Target, heme oxygenase from Erythrobacter: MRKAGGWDTLENYARFLKLQHAARQPVEAWLGLNAHSRDRPPNQTGLIAQDLAQLGLAPLATDETFAIAGTRTGQEDDLALGVAWVLAGSSLGNLSIAGEIRRCGNAQWPTAFLSDPAMLEFWKRLRAKLENSASEARIDAASRAAIAVFDHFLTHTKRPATARTAAVAEA

Starting design, an 84-residue minibinder: SLEALAREAEELAAEGDFDGAQRILLRLFKEVFRRMMRSRRRSGRRSRRDRRRFDKAEKYMGRFLAGELDPEEVLEFAREILEA

Modelled complex:
Amino acid sequence: MRKAGGWDTLENYARFLKLQHAARQPVEAWLGLNAHSRDRPPNQTGLIAQDLAQLGLAPLATDETFAIAGTRTGQEDDLALGVAWVLAGSSLGNLSIAGEIRRCGNAQWPTAFLSDPAMLEFWKRLRAKLENSASEARIDAASRAAIAVFDHFLTHTKRPATARTAAVAEA
Amino acid sequence: SLEALAREAEELAAEGDFDGAQRILLRLFKEVFRRMMRSRRRSGRRSRRDRRRFDKAEKYMGRFLAGELDPEEVLEFAREILEA
């Protein structure tokens, strides 16, 4: 079964980058509005746009918003922790994908997003913070936010690239 | 329990139920995260195990967000959780 957003061909890699940009853009916008600057992971959609531009392409236009159900005023820091965990915690996986691209003979493909050192540095700081015990209220809010981000990405990545519109209609 | 979720993920992946395995995988990521944040800085065996499981999730999260988590990777993660 072919995976949606694979990177085995340049065409599939470009689709993967567009999908990553579309999924990350509303989540990054949410962080910009709701997270304190010190707790906000680096934006990566700019790097994805740079990679696409080197391929002669542009990101997909979208006005989608990201929201977390049951959000109450005052929970923003706890919710942001969960959102940041998902985006930053994926950093080693992204680096592994960049390694696969190189090993398969495609080292000329732009991988600024996948190899982003700023996100790796942010992840190191966040990991240290997550190793401290937290209140049950913080854990519950961060977990709810994390699941919301995972579900959000799943709606973008589960569909075959050629059937994206049909898969959305099924949701 | 985390161990029960990992065993369920193994069973679903082995049966070829990829959608079911993905749903269990989200629950595994969530529980690993919750245990890490609940964990105290102590030299207990449970605390070190929670940390190892948290570190293992890091490897598979990128693949999940990329949409490239095949049944073999689900099995591998589940086994690493059980062995940790």
């Amino acid at each position: 079964m072919r995976k949606a957003g694979g990177w085995d061909t340049l065409e599939n890699y470009a689709r993967f980058l567009k999908l990553q940009h579309a999924a990350r853009q509303p989540v990054e916008a949410w962080l910009g509005l709701n997270a304190h600057s010190r707790d906000r992971p680096p934006n990566q959609t700019g790097l994805i746009a740079q990679d696409l531009a080197q391929l002669g392409l542009a990101p997909l236009a979208t006005d989608e918003t990201f929201a977390i159900a049951g959000t109450r005023t005052g929970q923003e820091d706890d919710l942001a922790l969960g959102v940041a965990w998902v985006l930053a915690g994926s950093s080693l996986g992204n680096l592994s994908i960049a390694g696969e691209i190189r090993r398969c003979g495609n080292a000329q493909w732009p991988t600024a997003f996948l190899s982003d050192p700023a996100m790796l540095e942010f992840w190191k700081r966040l990991r240290a913070k997550l190793e401290n015990s937290a209140s049950e209220a913080r854990i519950d809010a961060a977990s709810r936010a994390a699941i919301a981000v995972f579900d959000h990405f799943l709606t973008h990545t589960k569909r075959p690239a050629t059937a994206r519109t049909a898969a959305v209609a099924e949701a | 329990s985390l161990e029960a979720l990992a065993r369920e993920a193994e069973e679903l992946a082995a049966e070829g139920d990829f959608d079911g395995a993905q749903r269990i995988l989200l629950r595994l990521f969530k529980e690993v995260f919750r245990r890490m944040m609940r964990s105290r800085r102590r030299s207990g065996r449970r605390s070190r195990r929670d940390r190892r499981r948290f570190d293992k999730a890091e490897k598979y999260m990128g693949r999940f967000l990329a949409g490239e988590l095949d049944p073999e990777e689900v099995l591998e993660f589940a086994r690493e959780i059980l062995e940790a």

The site was mostly helical. Binder helices 2 and 3 lay across a nonpolar target surface that included Trp85, Trp123, Leu130, Ile139 and Phe150, bordered by charged residues such as Arg127, Asp140 and Lys158. All structures and binding outcomes were computed, and none was tested by experiment.

Trial 1 applied L26W+G67Y to the starting design. Binder Leu26 had rested on target Phe150, while Gly67 grazed target Thr157. The variant ranked far worse. Trp26 added target Leu154, which binder Phe64 lost, and Tyr67 reached target Gly5 and Gly6. The larger rings may have disturbed neighboring packing.

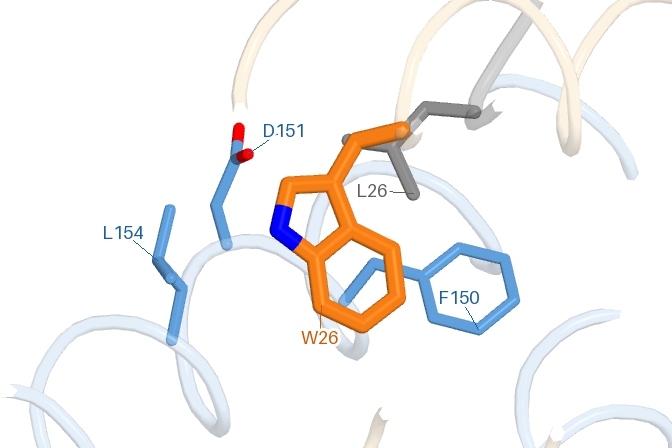
L26W is shown near target Phe150, Asp151 and Leu154, with the old side chain gray, the new one orange and target residues blue. The close-ups each come from a single predicted structure, whose polar contacts are dashed; the description keeps to bonds found in a majority of the models.

Trial 2 tested M37V+E58A. Binder Met37 had nestled among target Leu81, Leu130, Arg138 and Ile139, with a backbone hydrogen bond to Ala134; Glu58 had touched target Leu92 and hydrogen-bonded to Trp123. By the model, binding became much less likely. Val37 kept only Leu130 and Ile139, Ala58 added target Gly89, and both hydrogen bonds disappeared. Valine was probably too short for the pocket, although either mutation could have been responsible.

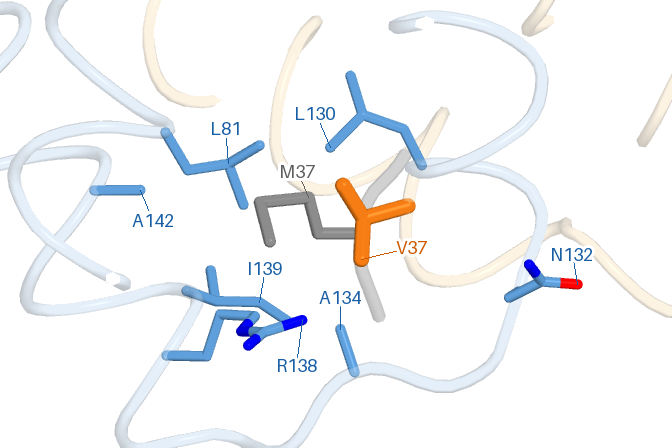
M37V is shown among target Leu81, Leu130, Ala134 and Ile139.

Trial 3 combined F29M+F33V+E58N. Binder Phe29 had contacted target Phe150; Phe33, target Trp85, Leu130, Ala142 and Ser143; and Glu58, target Leu92 and Trp123. This design ranked far below the start. Met29 retained Phe150 and Asn58 hydrogen-bonded to Trp85, but Val33 reached only Trp85. Lost nonpolar packing at position 33 was a plausible cause.

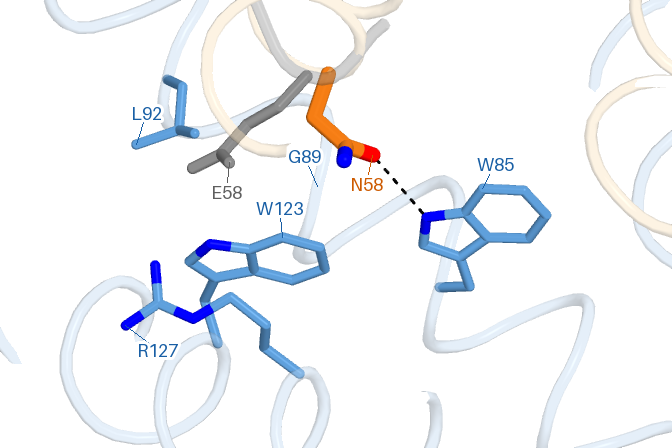
E58N is shown beside target Trp85, Gly89 and Trp123.

In trial 4, F29Y+M37S changed the binder's ring on target Phe150 and its methionine in the target's Leu130 pocket. The pair ranked far worse. Tyr29 still met Phe150, whereas Ser37 touched only target Ile139 and lacked the Ala134 bond. A small polar side chain presumably left the pocket underfilled.

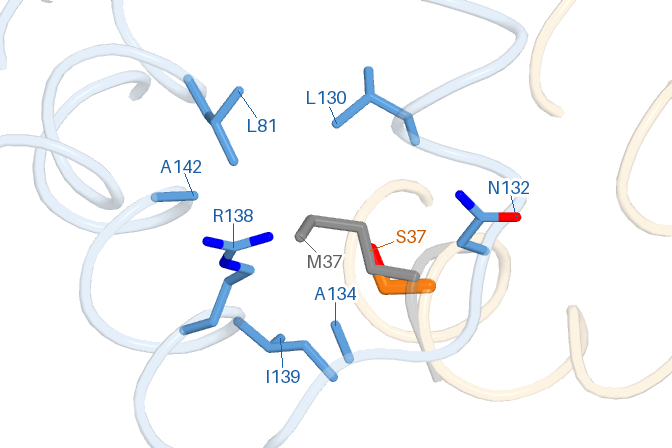
M37S is shown with target Leu130, Ala134 and Ile139.

Trial 5 introduced R34S+M37Y+A66M. Besides the pocket methionine, it replaced binder Arg34, which had formed a salt bridge with target Asp140, and Ala66, which had touched target Trp7 and Phe16. The model rated binding much less likely. The binder could not be placed reliably, so contacts offered no explanation.

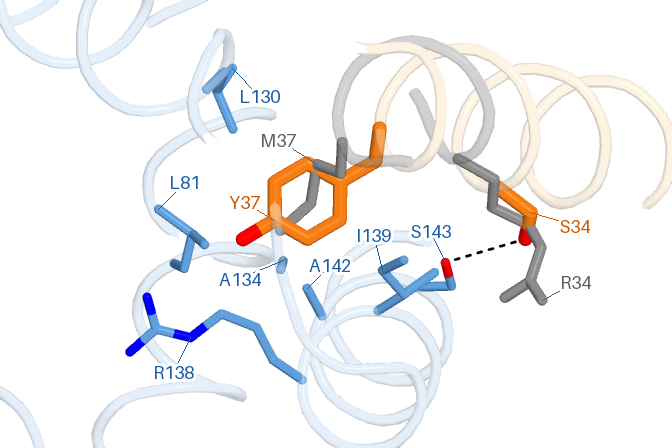
M37Y and R34S are shown near target Leu130, Ile139 and Ser143.

Trial 6 made K30A+G62A. Binder Lys30 had leaned on target Ser143 and Ile147, and Gly62 had only brushed target Ser90, Gly93, Asn94 and Ile97. The design ranked better and became the current lead. Ala30 kept Ile147, Ala62 settled against Gly93 and Asn94, and binder Phe33 gained target Gly82 and Ala146. Small, helix-favoring alanines may have allowed a closer fit, though their separate contributions were unresolved.

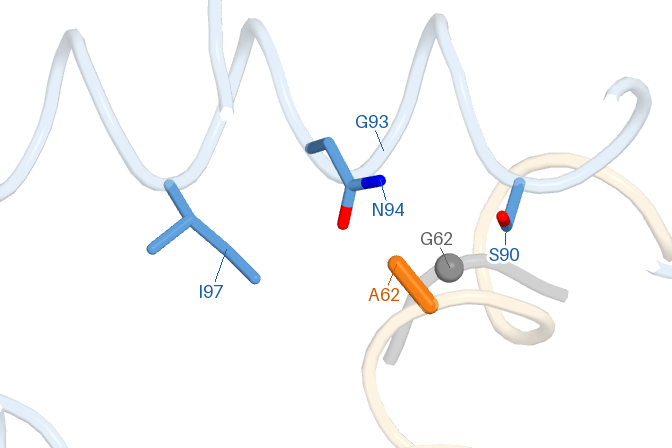
G62A is shown facing target Ser90, Gly93, Asn94 and Ile97.

Trial 7 added M36I+M37L+L65I to that lead. Binder Met36 had touched target Glu131; Met37, target Leu130, Ile139 and Ala142; and Leu65, target Val86, Phe150 and Phe153, with a backbone hydrogen bond to Gln20. The ranking was about the same, and the lead stayed. Ile36 merely grazed Leu130, and Ile65 kept only the phenylalanines. Leu37 contacted target Leu81 and Ile139 and preserved the Ala134 bond, suggesting that leucine could stand in for methionine.

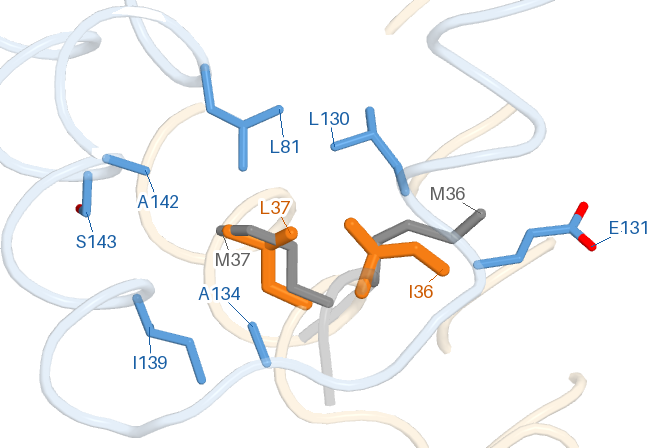
M37L and M36I are shown with target Leu81, Leu130, Glu131 and Ile139.

Trial 8 tested L26Y+F29V+M37W. Binder Leu26 had touched target Ile147, Phe150 and Asp151, Phe29 had shared Phe150, and Met37 had occupied its pocket. The variant ranked far worse than the current lead. Tyr26 met target Phe150 and Leu154, and Val29 added target Trp85. Trp37 made extensive pocket contacts but hydrogen-bonded to the backbone of target Asn132 instead of Ala134. Its bulk may have shifted helix 2.

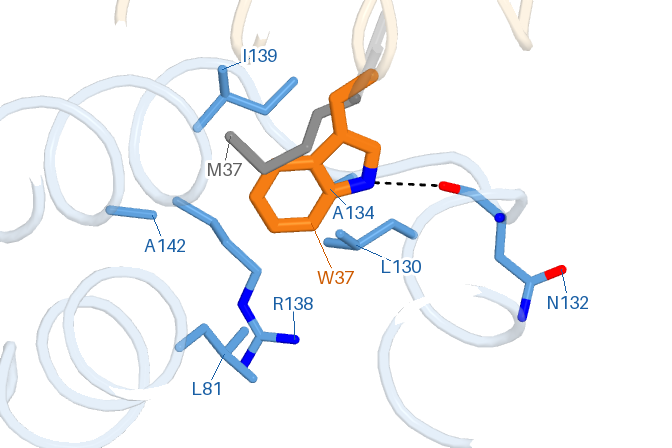
M37W is shown among target Leu130, Asn132, Ala134 and Ile139.

In trial 9, F29V+M37R+E58A replaced the same phenylalanine and methionine, plus binder Glu58, which in the lead touched target Trp123 and paired with Arg127. Binding was predicted to be much less likely. Val29 again reached target Trp85, and Ala58 touched only target Leu92. Arg37 formed a salt bridge with target Glu136 but lost Leu130, Ala142 and the Ala134 bond. The new charge pair apparently could not offset these losses.

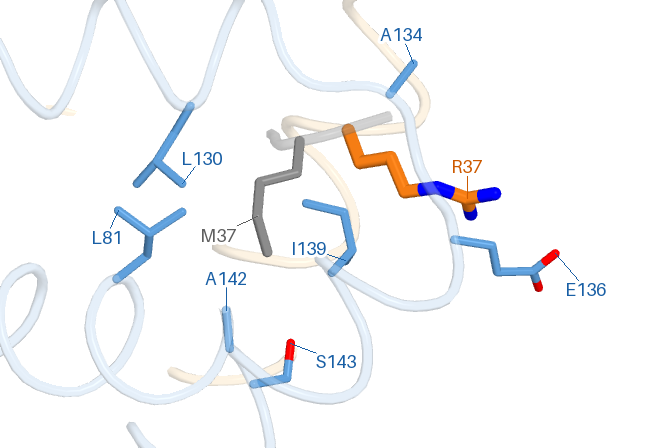
M37R is shown near target Leu130, Glu136 and Ile139.

Trial 10 paired D19E+M37L. Binder Asp19 had formed a salt bridge with target Lys158, and Met37 had sat in the target's Leu130 pocket. The design ranked level with the current lead and was not kept. Glu19 maintained the bridge, while Leu37 contacted target Leu81, Leu130 and Ile139 with the Ala134 bond intact. Both conservative mutations seemed to preserve the original roles.

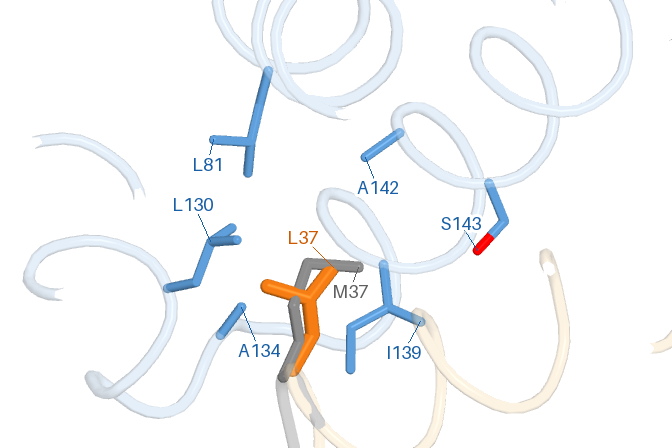
M37L is shown with target Leu81, Leu130, Ala134 and Ile139.

Trial 11 introduced F18M+F33L+E58V. Binder Phe18 had no persistent target contact; Phe33 had touched target Gly82, Trp85, Leu130, Ala142, Ser143 and Ala146; and Glu58 had engaged target Trp123 and Arg127. The combination ranked better and became the current lead. Met18 also lacked persistent contact, Leu33 retained Trp85, Leu130 and Ala142, and Val58 rested on target Gly89 and Trp123. Binder Ser39 gained a backbone hydrogen bond with target Ser133. Leucine may have supplied the reach that valine lacked at 33, and valine may have suited the nonpolar patch at 58, but no mutation was isolated.

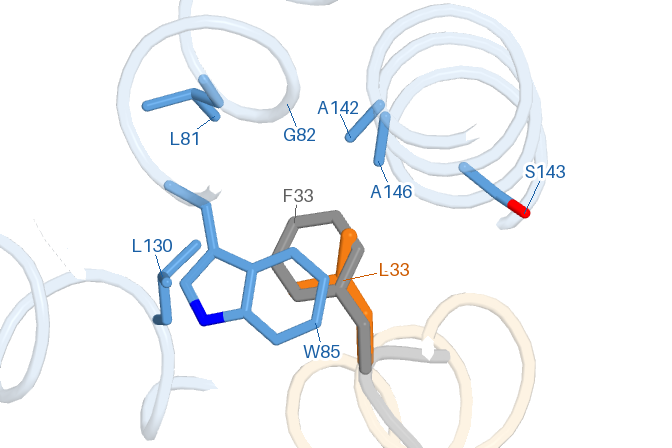
F33L is shown among target Trp85, Leu130 and Ala142.

Trial 12 applied D19E+R34A+L65I to the new lead. Binder Asp19 and Arg34 had formed salt bridges with target Lys158 and Asp140, respectively, and Leu65 had contacted target Gln20, Val86, Phe150 and Phe153. The ranking barely moved, so the lead stood. Both bridges vanished and Ile65 kept only the phenylalanines, while binder Glu73 paired with target Lys3. The lost bridges were probably dispensable or compensated.

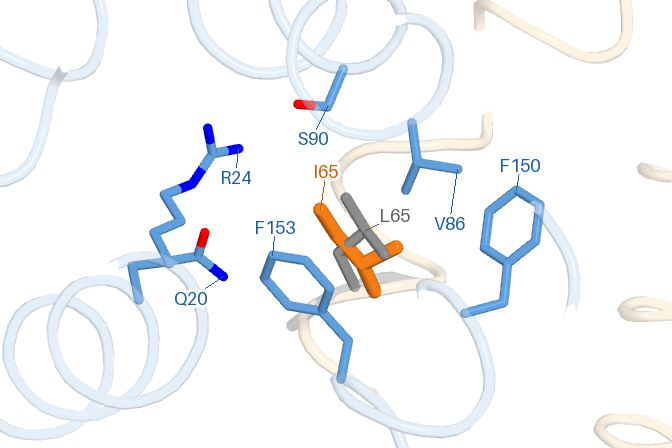
L65I is shown beside target Gln20, Val86, Phe150 and Phe153.

Trial 13 made A30I+D55I+A62I. Binder Ala30 had touched target Ile147, Asp55 had paired with target Arg127, and Ala62 had lain against target Ser90, Gly93 and Asn94. By the model, this variant was far less likely to bind. The binder adopted a different pose, with Ile30 on target Phe150 and Leu154, and Ile55 and Ile62 both on target Trp85. Branched side chains may not have fitted the alanine sites, though the lost salt bridge could also have mattered.

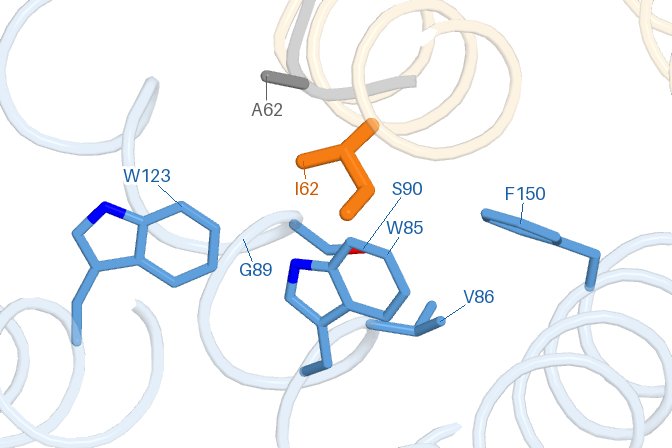
A62I is shown near target Trp85, Gly89 and Phe150, with the old binder superimposed on the new pose.

Trial 14 tested L65I+E68A. Binder Leu65 had the contacts described in trial 12, and Glu68 had touched target Gly6 and Trp7, hydrogen-bonding to the Gly6 backbone. The pair ranked about the same and was set aside. Ile65 retained target Phe150 and Phe153, and Ala68 retained Trp7. Aromatic packing appeared to matter more here than the lost hydrogen bonds.

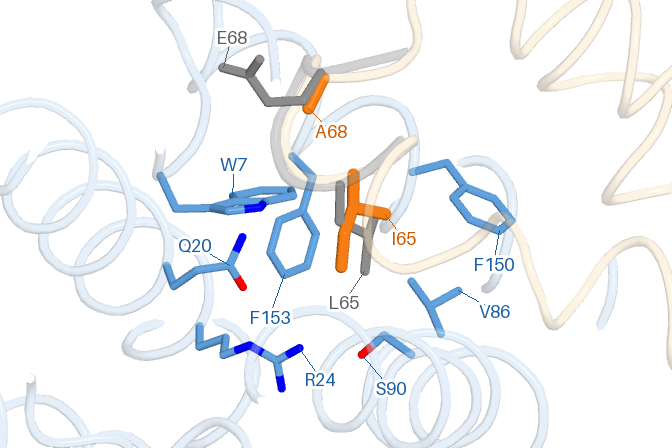
L65I and E68A are shown with target Trp7, Gln20, Phe150 and Phe153.

In trial 15, R40E+S47R changed binder Arg40, a loop residue that skimmed target Ser133, and Ser47, which had no lasting target contact. Predicted binding was essentially unchanged, and the lead remained. Neither new side chain engaged the target consistently, which probably explained the tolerance for altered charge.

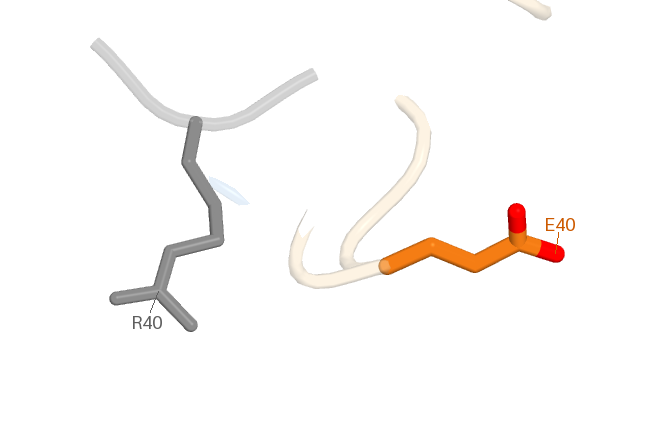
R40E is shown with the old binder superimposed on the new pose and no target residue close enough to draw.

The best design came from trial 11 and carried F18M+K30A+F33L+E58V+G62A. It ranked far better than the start, with a confidently predicted interface.

Final design: SLEALAREAEELAAEGDMDGAQRILLRLFAEVLRRMMRSRRRSGRRSRRDRRRFDKAVKYMARFLAGELDPEEVLEFAREILEA

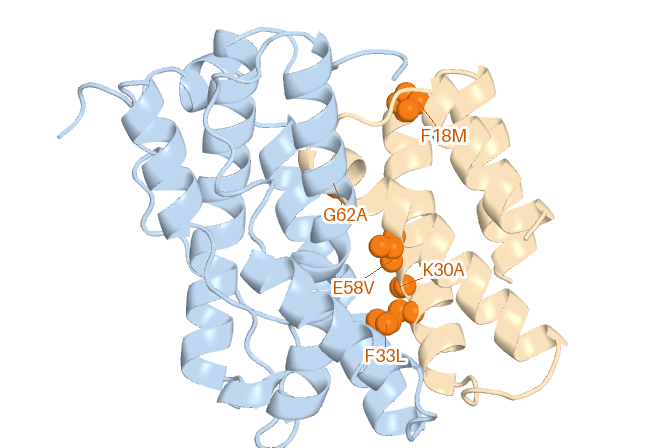
The final complex is shown with the target pale blue, the binder pale orange and side chains that differ from the start as orange spheres.

Overall, the predictions favored closely fitted nonpolar side chains, although every preference was inferred from combined mutations. Binder position 37 suited methionine or leucine against target Leu130 and Ile139, with the backbone bond to Ala134 preserved. The best design placed Leu33 against target Trp85, Val58 against target Trp123, and alanines at 30 and 62 against the target's helices. Binder Leu26, Phe29, Met61, Phe64 and Leu65 covered target Phe150, with isoleucine tolerated at 65. Polar binder positions 19, 34, 40, 47 and 68 appeared more forgiving. The predictions argued against short, charged or aromatic residues at 37, large rings at 26, valine at 33, and isoleucines introduced together at 30, 55 and 62.